The target was a bacterial zinc finger CHC2-type domain-containing protein.

Target sequence: MRKYSGGGYPVEKFNRSNLQSPATYFKEQGLKLTGGGKWKTALCPFHDDHNPSLRVRLDTGGFKCMACGVRGGDVLAFHMQRYDLGFIAAAKQLGAWRVT

Starting nanobody, numbered sequentially along the chain: EVQLVESGGGLVQAGGSLRLFCAASGFTIRGYDMAWLRQAPGKRREWVAYIDDDGDTDYADSVRDRFTISRDNAKNTVSLQMNSLKPEDTAIYFCAADEAVRPGWYEPGRGGWHWGQGTQVTVSS

This is the structural model for those sequences.
């Protein structure tokens, strides 16, 4: 498992606190979230989904699709996978990469 | 080798109950999210019940209030109590496991969901 926050990676340029809240981010992504529990449900944007199969949690932005298997731990991971971006490129798009 | 083995399936009349079990070997389910999915003839596999590594649960609307997922980390098992069964619950039921995701986990691609072989549940009218 590869990590970009802590653990010897260039974390001084990445600022997690600049990431949007998961609720705001997922709304901007067009997800229509349902459910009253910790895990919300939506149609998965990573495959042709006719029955809601994507699980997201709004405290962390973590997500898992029960049908296609896509997963990640926060909104940055979601952004990377949805738009096929590397870590730095996704962090820049989300305003979380500091330019010196 | 990671394995999940489902059991407890069978034939039951509508309105009846059945309890499915999933035994995990080759890994400990601590730190894993666990789920039950099902696949009816001619249909796509659909999720049924979910229990995360903290024990929080959720259910598909079609089974909410009738099915209860639980986990026993000490026995390395997951179970699904199915009450008030209907003919539309007829399917092969699969247990699935995947490492819990955390902030800072950016490994790309499809996750490592481990799947069992499934157990058949048939509900007659």
């Amino acid at each position: 498992m590869r990590k970009y926050s802590g653990g010897g990676y260039p974390v001084e340029k990445f600022n997690r606190s600049n990431l949007q809240s998961p609720a705001t981010y997922f709304k901007e992504q067009g997800l229509k979230l349902t459910g009253g529990g910790k895990w919300k449900t939506a149609l998965c944007p990573f495959h042709d989904d006719h029955n809601p199969s994507l699980r997201v949690r709004l405290d962390t932005g973590g997500f898992k699709c029960m049908a296609c298997g896509v997963r990640g731990g926060d909104v940055l991971a979601f952004h990377m996978q949805r738009y096929d971006l590397g870590f730095i490129a996704a962090a820049k798009q989300l305003g979380a990469w500091r330019v010196t | 080798e990671v394995q999940l083995v489902e059991s407890g399936g069978g034939l039951v009349q509508a309105g009846g109950s059945l309890r499915l079990f999933c035994a995990a070997s080759g890994f400990t389910i601590r730190g894993y999210d666990m789920a039950w999915l099902r696949q009816a003839p001619g249909k796509r596999r659909e999720w049924v019940a979910y229990i995360d590594d903290d024990g929080d649960t959720d259910y598909a609307d079609s089974v909410r209030d009738r099915f209860t997922i639980s986990r026993d980390n000490a026995k390395n098992t997951v179970s699904l109590q199915m009450n008030s069964l209907k003919p539309e619950d007829t399917a092969i039921y699969f247990c699935a496991a995947d490492e819990a995701v955390r902030p800072g986990w950016y490994e790309p691609g499809r996750g490592g969901w481990h799947w069992g072989q499934g157990t058949q549940v048939t509900v007659s009218s």

Every structure and binding verdict here came from computation, not measurement.

## Design 1: position 98

The first mutation was aspartate 98 to arginine, in the binder's CDR3. Asp98 had formed salt bridges with target Lys64 and Arg71. With this mutation, the target was predicted to be held far more weakly than by the starting design, which remained the running best. The variant could not be placed reliably, probably because a positive charge now faced two positive side chains.

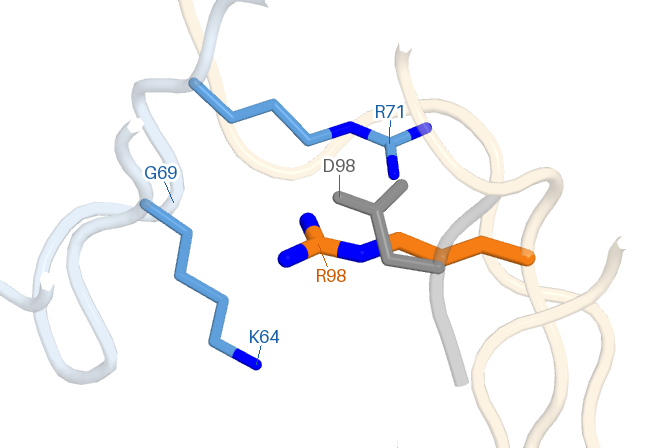
Aspartate 98 to arginine, with the old side chain gray, the new one orange, and target Lys64, Gly69 and Arg71 blue. Here and below, any dashes link polar atoms that lie close in one sampled model; the description keeps to bonds found in a majority of the models.

## Design 2: positions 105 and 110

Tryptophan 105 to tyrosine came with arginine 110 to tryptophan, both in CDR3. Trp105 had touched target Met1, while Arg110 lay along target residues 68 to 70 and hydrogen-bonded to the Phe46 backbone. Following these mutations, the binder was predicted to bind more tightly, and both were kept.

Tyr105 met target Lys3 and made a backbone hydrogen bond with Gly73. Trp110 covered target Met66 through Gly69, bonding to the Ala67 and Cys68 backbones. A broad ring plausibly suited that uncharged stretch, though neither mutation was tested alone.

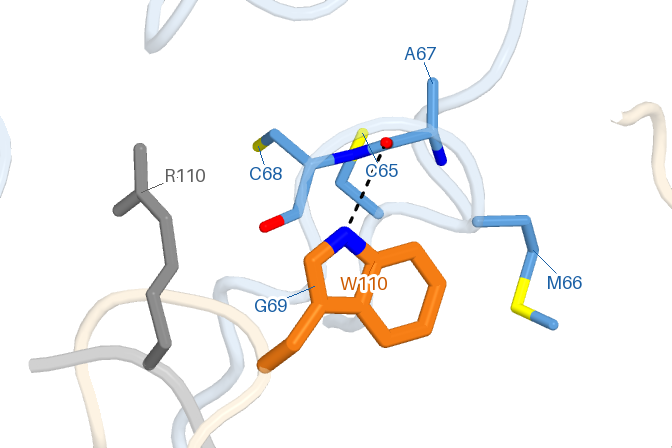
Arginine 110 to tryptophan beside target Cys65 through Gly69, with the old binder laid onto the new pose.

## Design 3: positions 54 and 111

This design combined aspartate 54 to threonine in CDR2 with glycine 111 to tryptophan in CDR3. Asp54 had paired with target Lys38, and the Gly111 backbone with target Arg71. The computed result for binding was a loss relative to the running best. Thr54 replaced a salt bridge with a hydrogen bond, Trp111 contacted target Gly69 instead, and binder Tyr105 and Glu107 lost backbone bonds. Weaker charge pairing or a displaced loop could have been responsible.

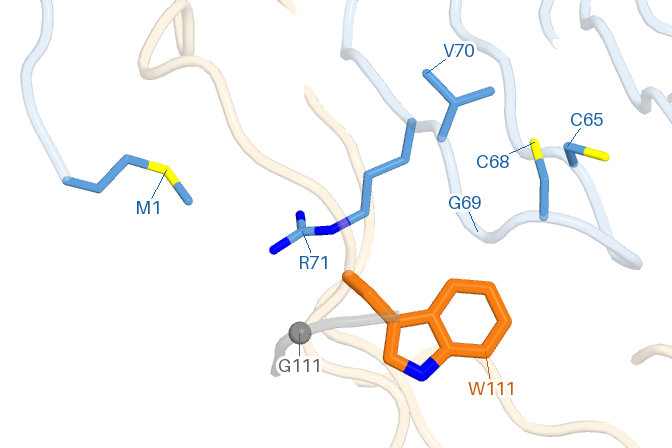
Glycine 111 to tryptophan near target Cys68, Gly69, Val70 and Arg71.

## Design 4: positions 99 and 103

Next came glutamate 99 to tryptophan and proline 103 to histidine, in CDR3. The Glu99 backbone had bonded to target Lys64, while Pro103 only grazed target Arg16, Gly73 and Asp74. With this pair, the target was expected to be held far more weakly. No dependable pose emerged, so contacts offered no explanation; added bulk or the loss of proline's rigidity may have upset the loop.

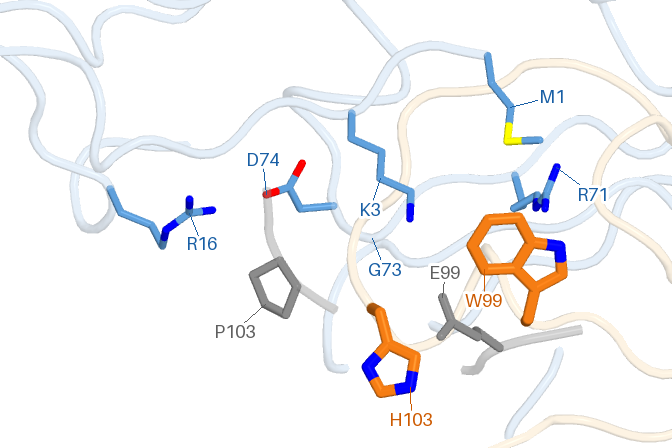
Proline 103 to histidine and glutamate 99 to tryptophan, laid onto the earlier pose near target Arg16, Arg71, Gly73 and Asp74.

## Design 5: positions 98 and 104

Aspartate 98 to tyrosine accompanied glycine 104 to leucine. Asp98 had bridged target Lys64 and Arg71, and the Gly104 backbone had bonded to target Asp74. After these mutations, predicted binding was far weaker. The complex could not be modelled with confidence. As in design 1, removing the acid at 98 was a plausible cause, although leucine may also have crowded CDR3.

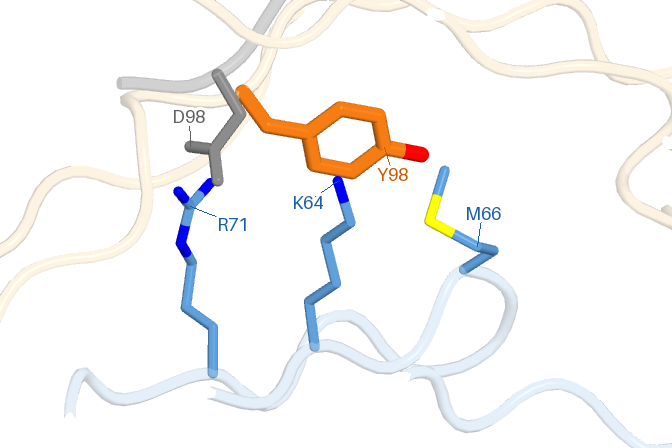
Aspartate 98 to tyrosine beside target Lys64, Met66 and Arg71.

## Design 6: positions 99 and 108

The mutations were glutamate 99 to aspartate and proline 108 to asparagine. Glu99 had held target Lys64 through its backbone, and Pro108 had brushed target Val70 and Gln81. Modelled binding showed a large loss against the running best. The binder's placement was uncertain, leaving the cause open, but these residues may have helped shape CDR3.

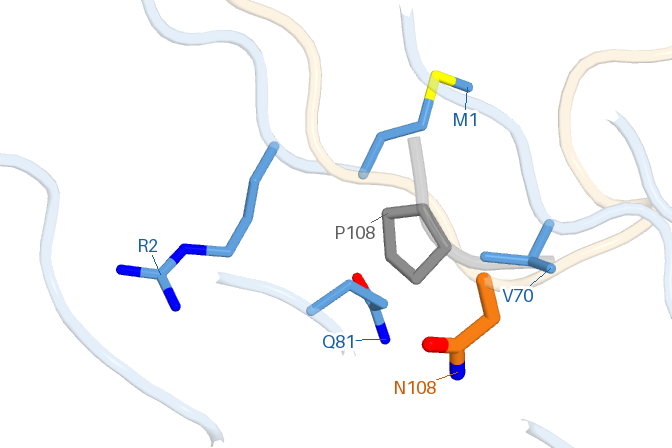
Proline 108 to asparagine, laid onto the earlier pose near target Met1, Arg2, Val70 and Gln81.

## Design 7: positions 107 and 110

Glutamate 107 to threonine was paired with the reversion of tryptophan 110 to arginine. Glu107 had touched target Met1 and Arg71, and Trp110 had covered target Met66 through Gly69. With both changes, the target was predicted to be held about equally tightly, and neither was kept. Thr107 preserved the backbone bond with target Arg71, and Arg110 regained its bond to target Phe46. Either both were tolerated or their effects cancelled.

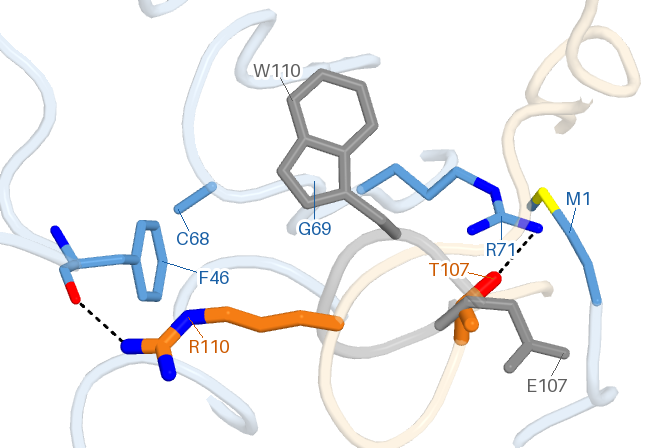
Tryptophan 110 to arginine and glutamate 107 to threonine near target Phe46, Cys68 and Arg71, with the old binder laid onto the new pose.

## Design 8: positions 50 and 99

Tyrosine 50 to phenylalanine, in CDR2, came with glutamate 99 to histidine. Tyr50 had rested against target Trp39, Arg55 and Met66, and the Glu99 backbone had bonded to target Lys64. Following these mutations, the binder was expected to bind more tightly, and it became the running best.

Phe50 touched target Trp39, Lys64 and Met66, while His99 kept the backbone bond. Dropping a hydroxyl may have suited this largely nonpolar patch, but the contacts did not reveal which mutation mattered.

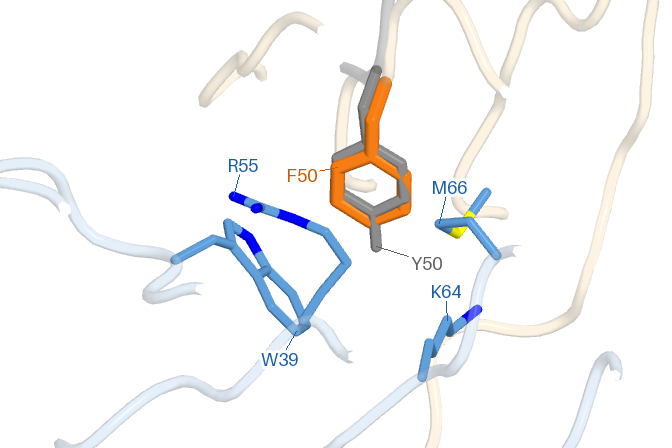
Tyrosine 50 to phenylalanine among target Trp39, Arg55, Lys64 and Met66.

## Design 9: positions 104 and 105

This design changed glycine 104 to alanine and tyrosine 105 to arginine. Their backbones had bonded to target Asp74 and Gly73, respectively. The predicted result was a large loss of binding. Both bonds disappeared, leaving only glancing contacts. The loop may have needed glycine's conformational freedom, or arginine may have been unwelcome near target Arg71.

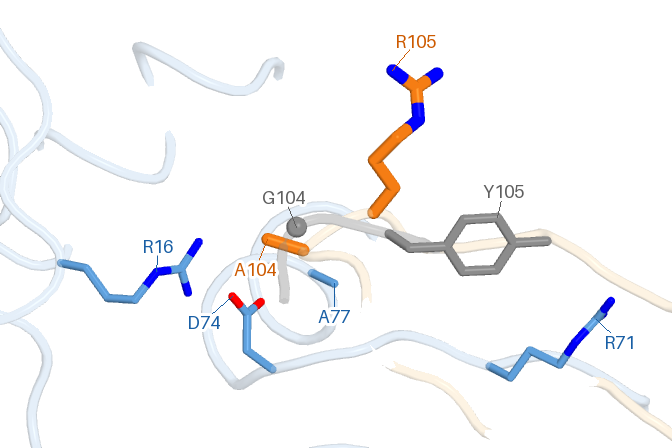
Glycine 104 to alanine and tyrosine 105 to arginine near target Arg16, Arg71, Asp74 and Ala77.

## Design 10: positions 107 and 110

Glutamate 107 to glycine accompanied tryptophan 110 to valine. Glu107 had lain against target Arg71, sharing a backbone bond, and Trp110 had spanned target Met66 through Gly69. With these mutations, the modelled hold on the target was weaker. Both smaller residues made only faint contact, and binder Arg102 came close to the like charge of target Arg57. Lost packing was a likely contributor.

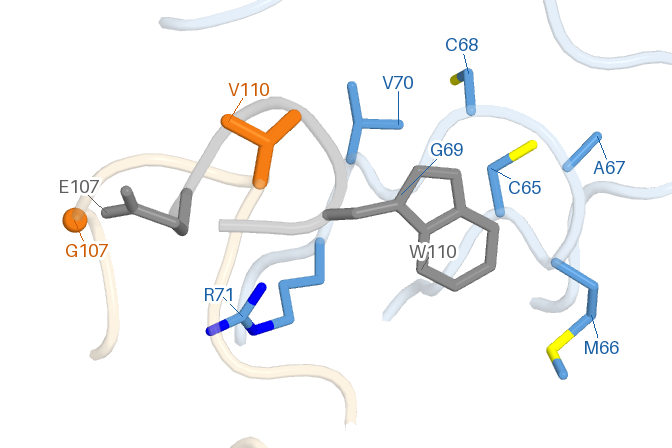
Tryptophan 110 to valine and glutamate 107 to glycine along target Cys65 through Arg71.

## Design 11: positions 108 and 112

Proline 108 to leucine was combined with glycine 112 to glutamate, in CDR3. Both old residues had skimmed target Arg71, and Pro108 also Val70 and Gln81. Afterwards, the binder was predicted to bind less tightly. Leu108 reached the target's helical Ala77, Met80 and Gln81, but Glu112 found no lasting partner and binder Tyr105 lost its backbone bond. Altered loop geometry may have outweighed the new packing.

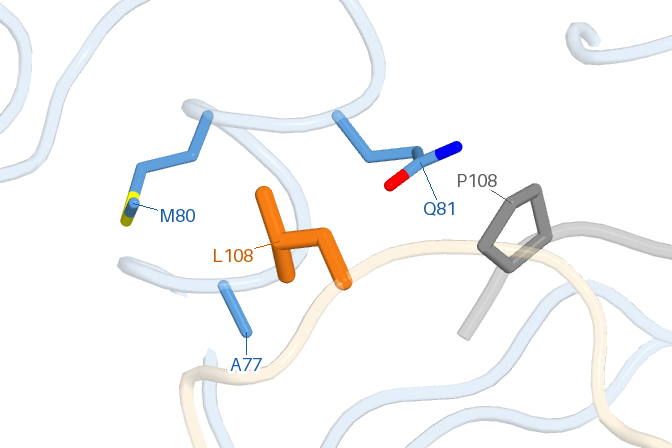
Proline 108 to leucine beside target Ala77, Met80 and Gln81, with the old binder laid onto the new pose.

## Design 12: positions 102 and 105

The mutations were arginine 102 to lysine and tyrosine 105 to arginine. Arg102 had scarcely reached target Gly73, with which Tyr105 shared a backbone bond. Computed binding showed a loss relative to the running best. Both contacts persisted, so they did not explain it, although binder Phe50 and Trp113 each lost a contact elsewhere. Extra positive charge may have suited this basic surface poorly.

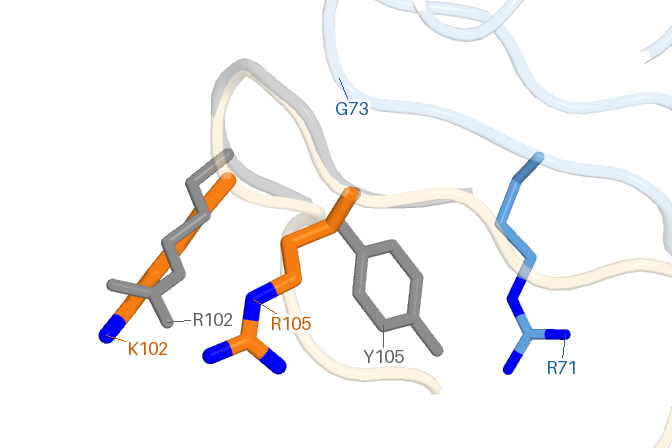
Tyrosine 105 to arginine and arginine 102 to lysine near target Arg71 and Gly73.

## Design 13: positions 58 and 109

Aspartate 58 to tyrosine in CDR2 came with glycine 109 to tyrosine in CDR3. Asp58 had formed a salt bridge with target Arg55, and the Gly109 backbone had bonded to target Arg71. With both tyrosines, the target was predicted to be held far more weakly. Tyr58 bonded to the backbones of target Lys38 and Trp39, and Tyr109 leaned on target Arg71. These contacts apparently failed to make up for the original polar pairings.

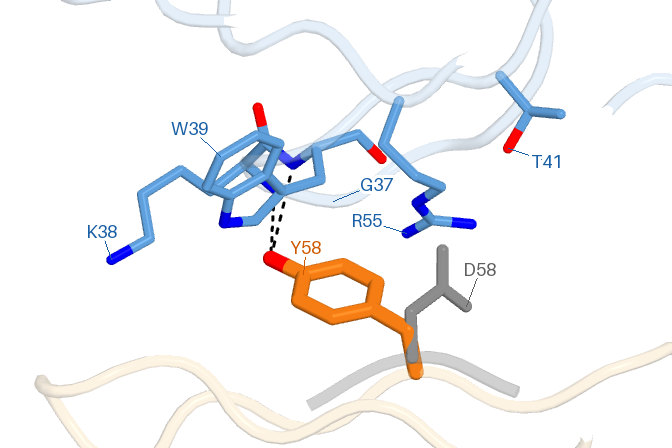
Aspartate 58 to tyrosine among target Gly37, Lys38, Trp39, Thr41 and Arg55.

## Design 14: positions 35 and 58

Alanine 35 to serine, in CDR1, accompanied aspartate 58 to glutamate. Ala35 had grazed target Met66, and Asp58 had paired with target Arg55. Following these mutations, expected binding was about as tight as that of the running best, which stayed unchanged. Ser35 remained peripheral, and Glu58 touched target Arg55 without the salt bridge. That bridge may have been dispensable, or offset by new packing from binder Val101 and Tyr105.

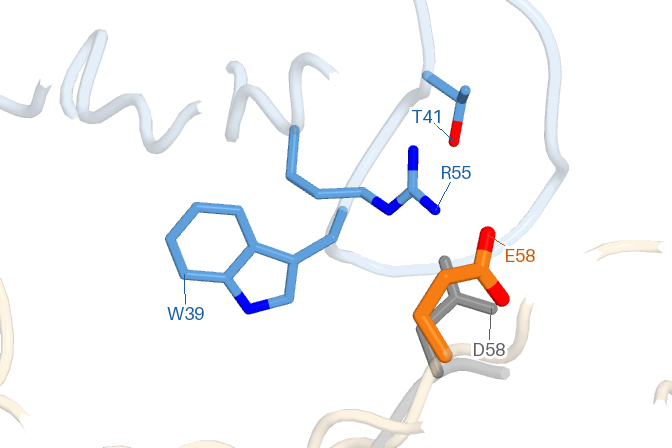
Aspartate 58 to glutamate beside target Trp39, Thr41 and Arg55.

## Design 15: position 107

The only mutation was glutamate 107 to serine. Glu107 had rested against target Arg71 and bonded to its backbone. The predicted result for binding was a gain over the running best, and serine was carried forward.

Ser107 kept both interactions and added a hydrogen bond to target Arg71. Other contacts shifted too, with binder Trp47 bonding to the target's Pro52 backbone and Tyr105 reaching target Met1 and Arg2. Glutamate had formed no salt bridge here, so a short hydroxyl side chain probably fitted better.

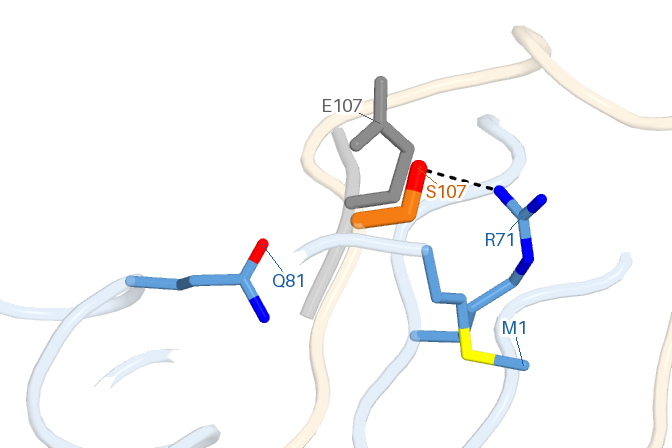
Glutamate 107 to serine near target Met1, Arg71 and Gln81.

## Design 16: positions 100 and 101

Alanine 100 to leucine was paired with valine 101 to lysine, in CDR3. Ala100 had brushed target Met1 and Lys64, while Val101 sat against target Met1 and Arg71 through Gly73. With this pair, the computed hold on the target was far weaker. Leu100 took over some packing, but Lys101 kept almost none, and binder His99 and Gly104 each lost a backbone bond. A long, charged residue probably fitted valine's niche poorly, though leucine may have shared the blame.

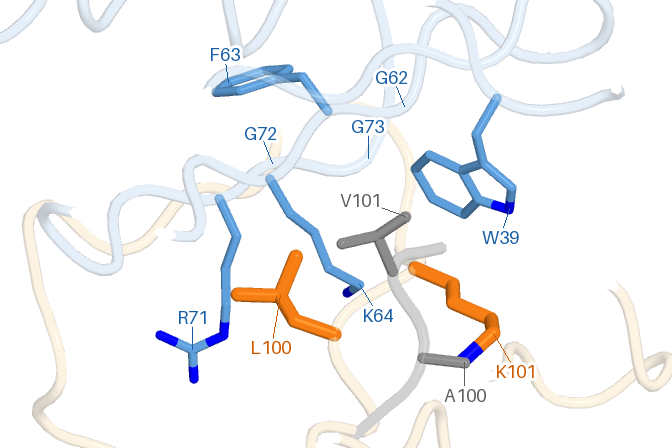
Valine 101 to lysine and alanine 100 to leucine near target Lys64, Arg71, Gly72 and Gly73.

## Design 17: positions 33 and 111

Aspartate 33 to serine, in CDR1, came with glycine 111 to leucine. Asp33 had formed a salt bridge with target Lys64, and the Gly111 backbone had bonded to target Arg71. After these mutations, the binder was predicted to bind less tightly. Leu111 kept its backbone bond, but Ser33 offered target Lys64 only a hydrogen bond, and binder Asp56 lost its bridge to target Lys38. Reduced charge pairing was a plausible cause.

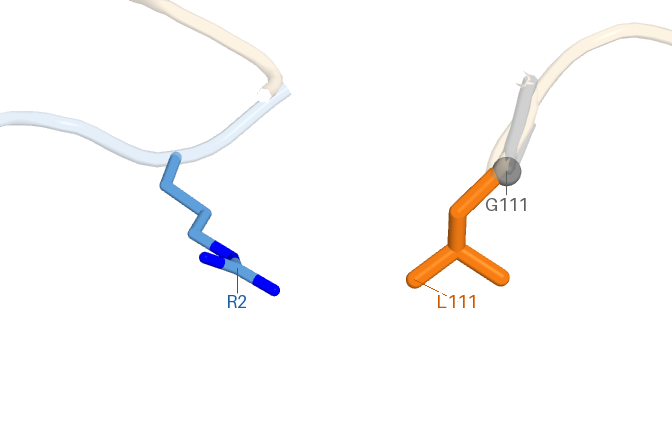
Glycine 111 to leucine, shown with target Arg2.

## Design 18: positions 104 and 109

Glycine 104 to tryptophan accompanied glycine 109 to glutamine. The Gly104 backbone had bonded to target Tyr4 and Asp74, and that of Gly109 to target Arg71. Modelled binding showed a large loss. Those bonds survived, and Trp104 added packing against target Lys3 through Ser5, Phe14 and Arg16. Binder Trp47 and Trp113 each lost a contact, hardly explaining so large a drop; backbone strain was one possibility.

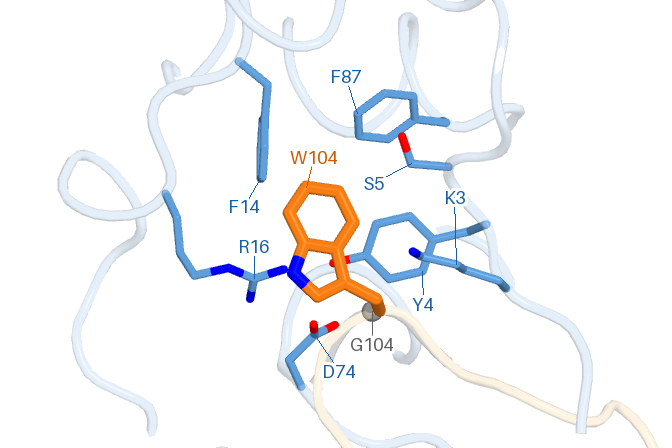
Glycine 104 to tryptophan among target Lys3, Tyr4, Phe14, Arg16 and Asp74.

## What this target wanted

Design 15 was the overall best, predicted to bind far more tightly than the start. It carried tyrosine 50 to phenylalanine, glutamate 99 to histidine, tryptophan 105 to tyrosine, glutamate 107 to serine and arginine 110 to tryptophan.

Final sequence: EVQLVESGGGLVQAGGSLRLFCAASGFTIRGYDMAWLRQAPGKRREWVAFIDDDGDTDYADSVRDRFTISRDNAKNTVSLQMNSLKPEDTAIYFCAADHAVRPGYYSPGWGGWHWGQGTQVTVSS

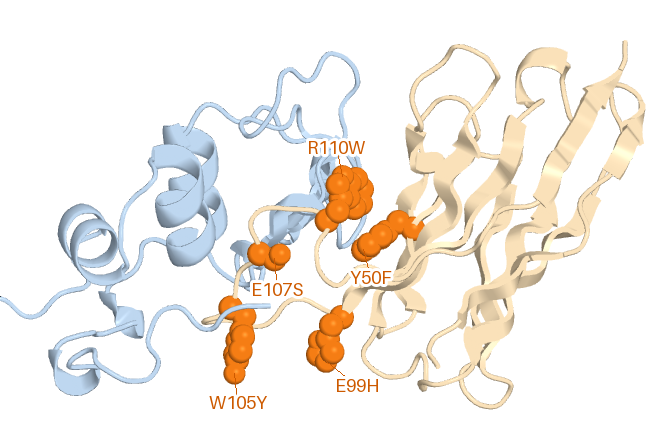
The final complex, with the target pale blue, the binder pale orange and the side chains that differ from the start as orange spheres.

The predictions favored acidic binder residues facing the target's basic ones: Asp33 and Asp98 at Lys64, Asp98 also at Arg71, aspartates 52, 54 and 56 around Lys38, and either acid at 58 beside Arg55. They also favored aromatic packing around target Trp39 and Met66 through Gly69, supplied by binder Trp47, Phe50, Trp110 and Trp113, although arginine at 110 was tolerated alongside Thr107.

Within CDR3, the favored pattern was a compact nonpolar Val101, aromatic Tyr105 and Tyr106 against the target's N-terminus, and a small polar Ser107 at target Arg71. Designs that replaced Asp98, put arginine at 105, or changed the loop's prolines or glycines were all predicted to bind more weakly, though most of those mutations came in pairs. Above all, the predictions favored preserving charge pairing and the loop's backbone hydrogen bonds over adding bulk for extra contact.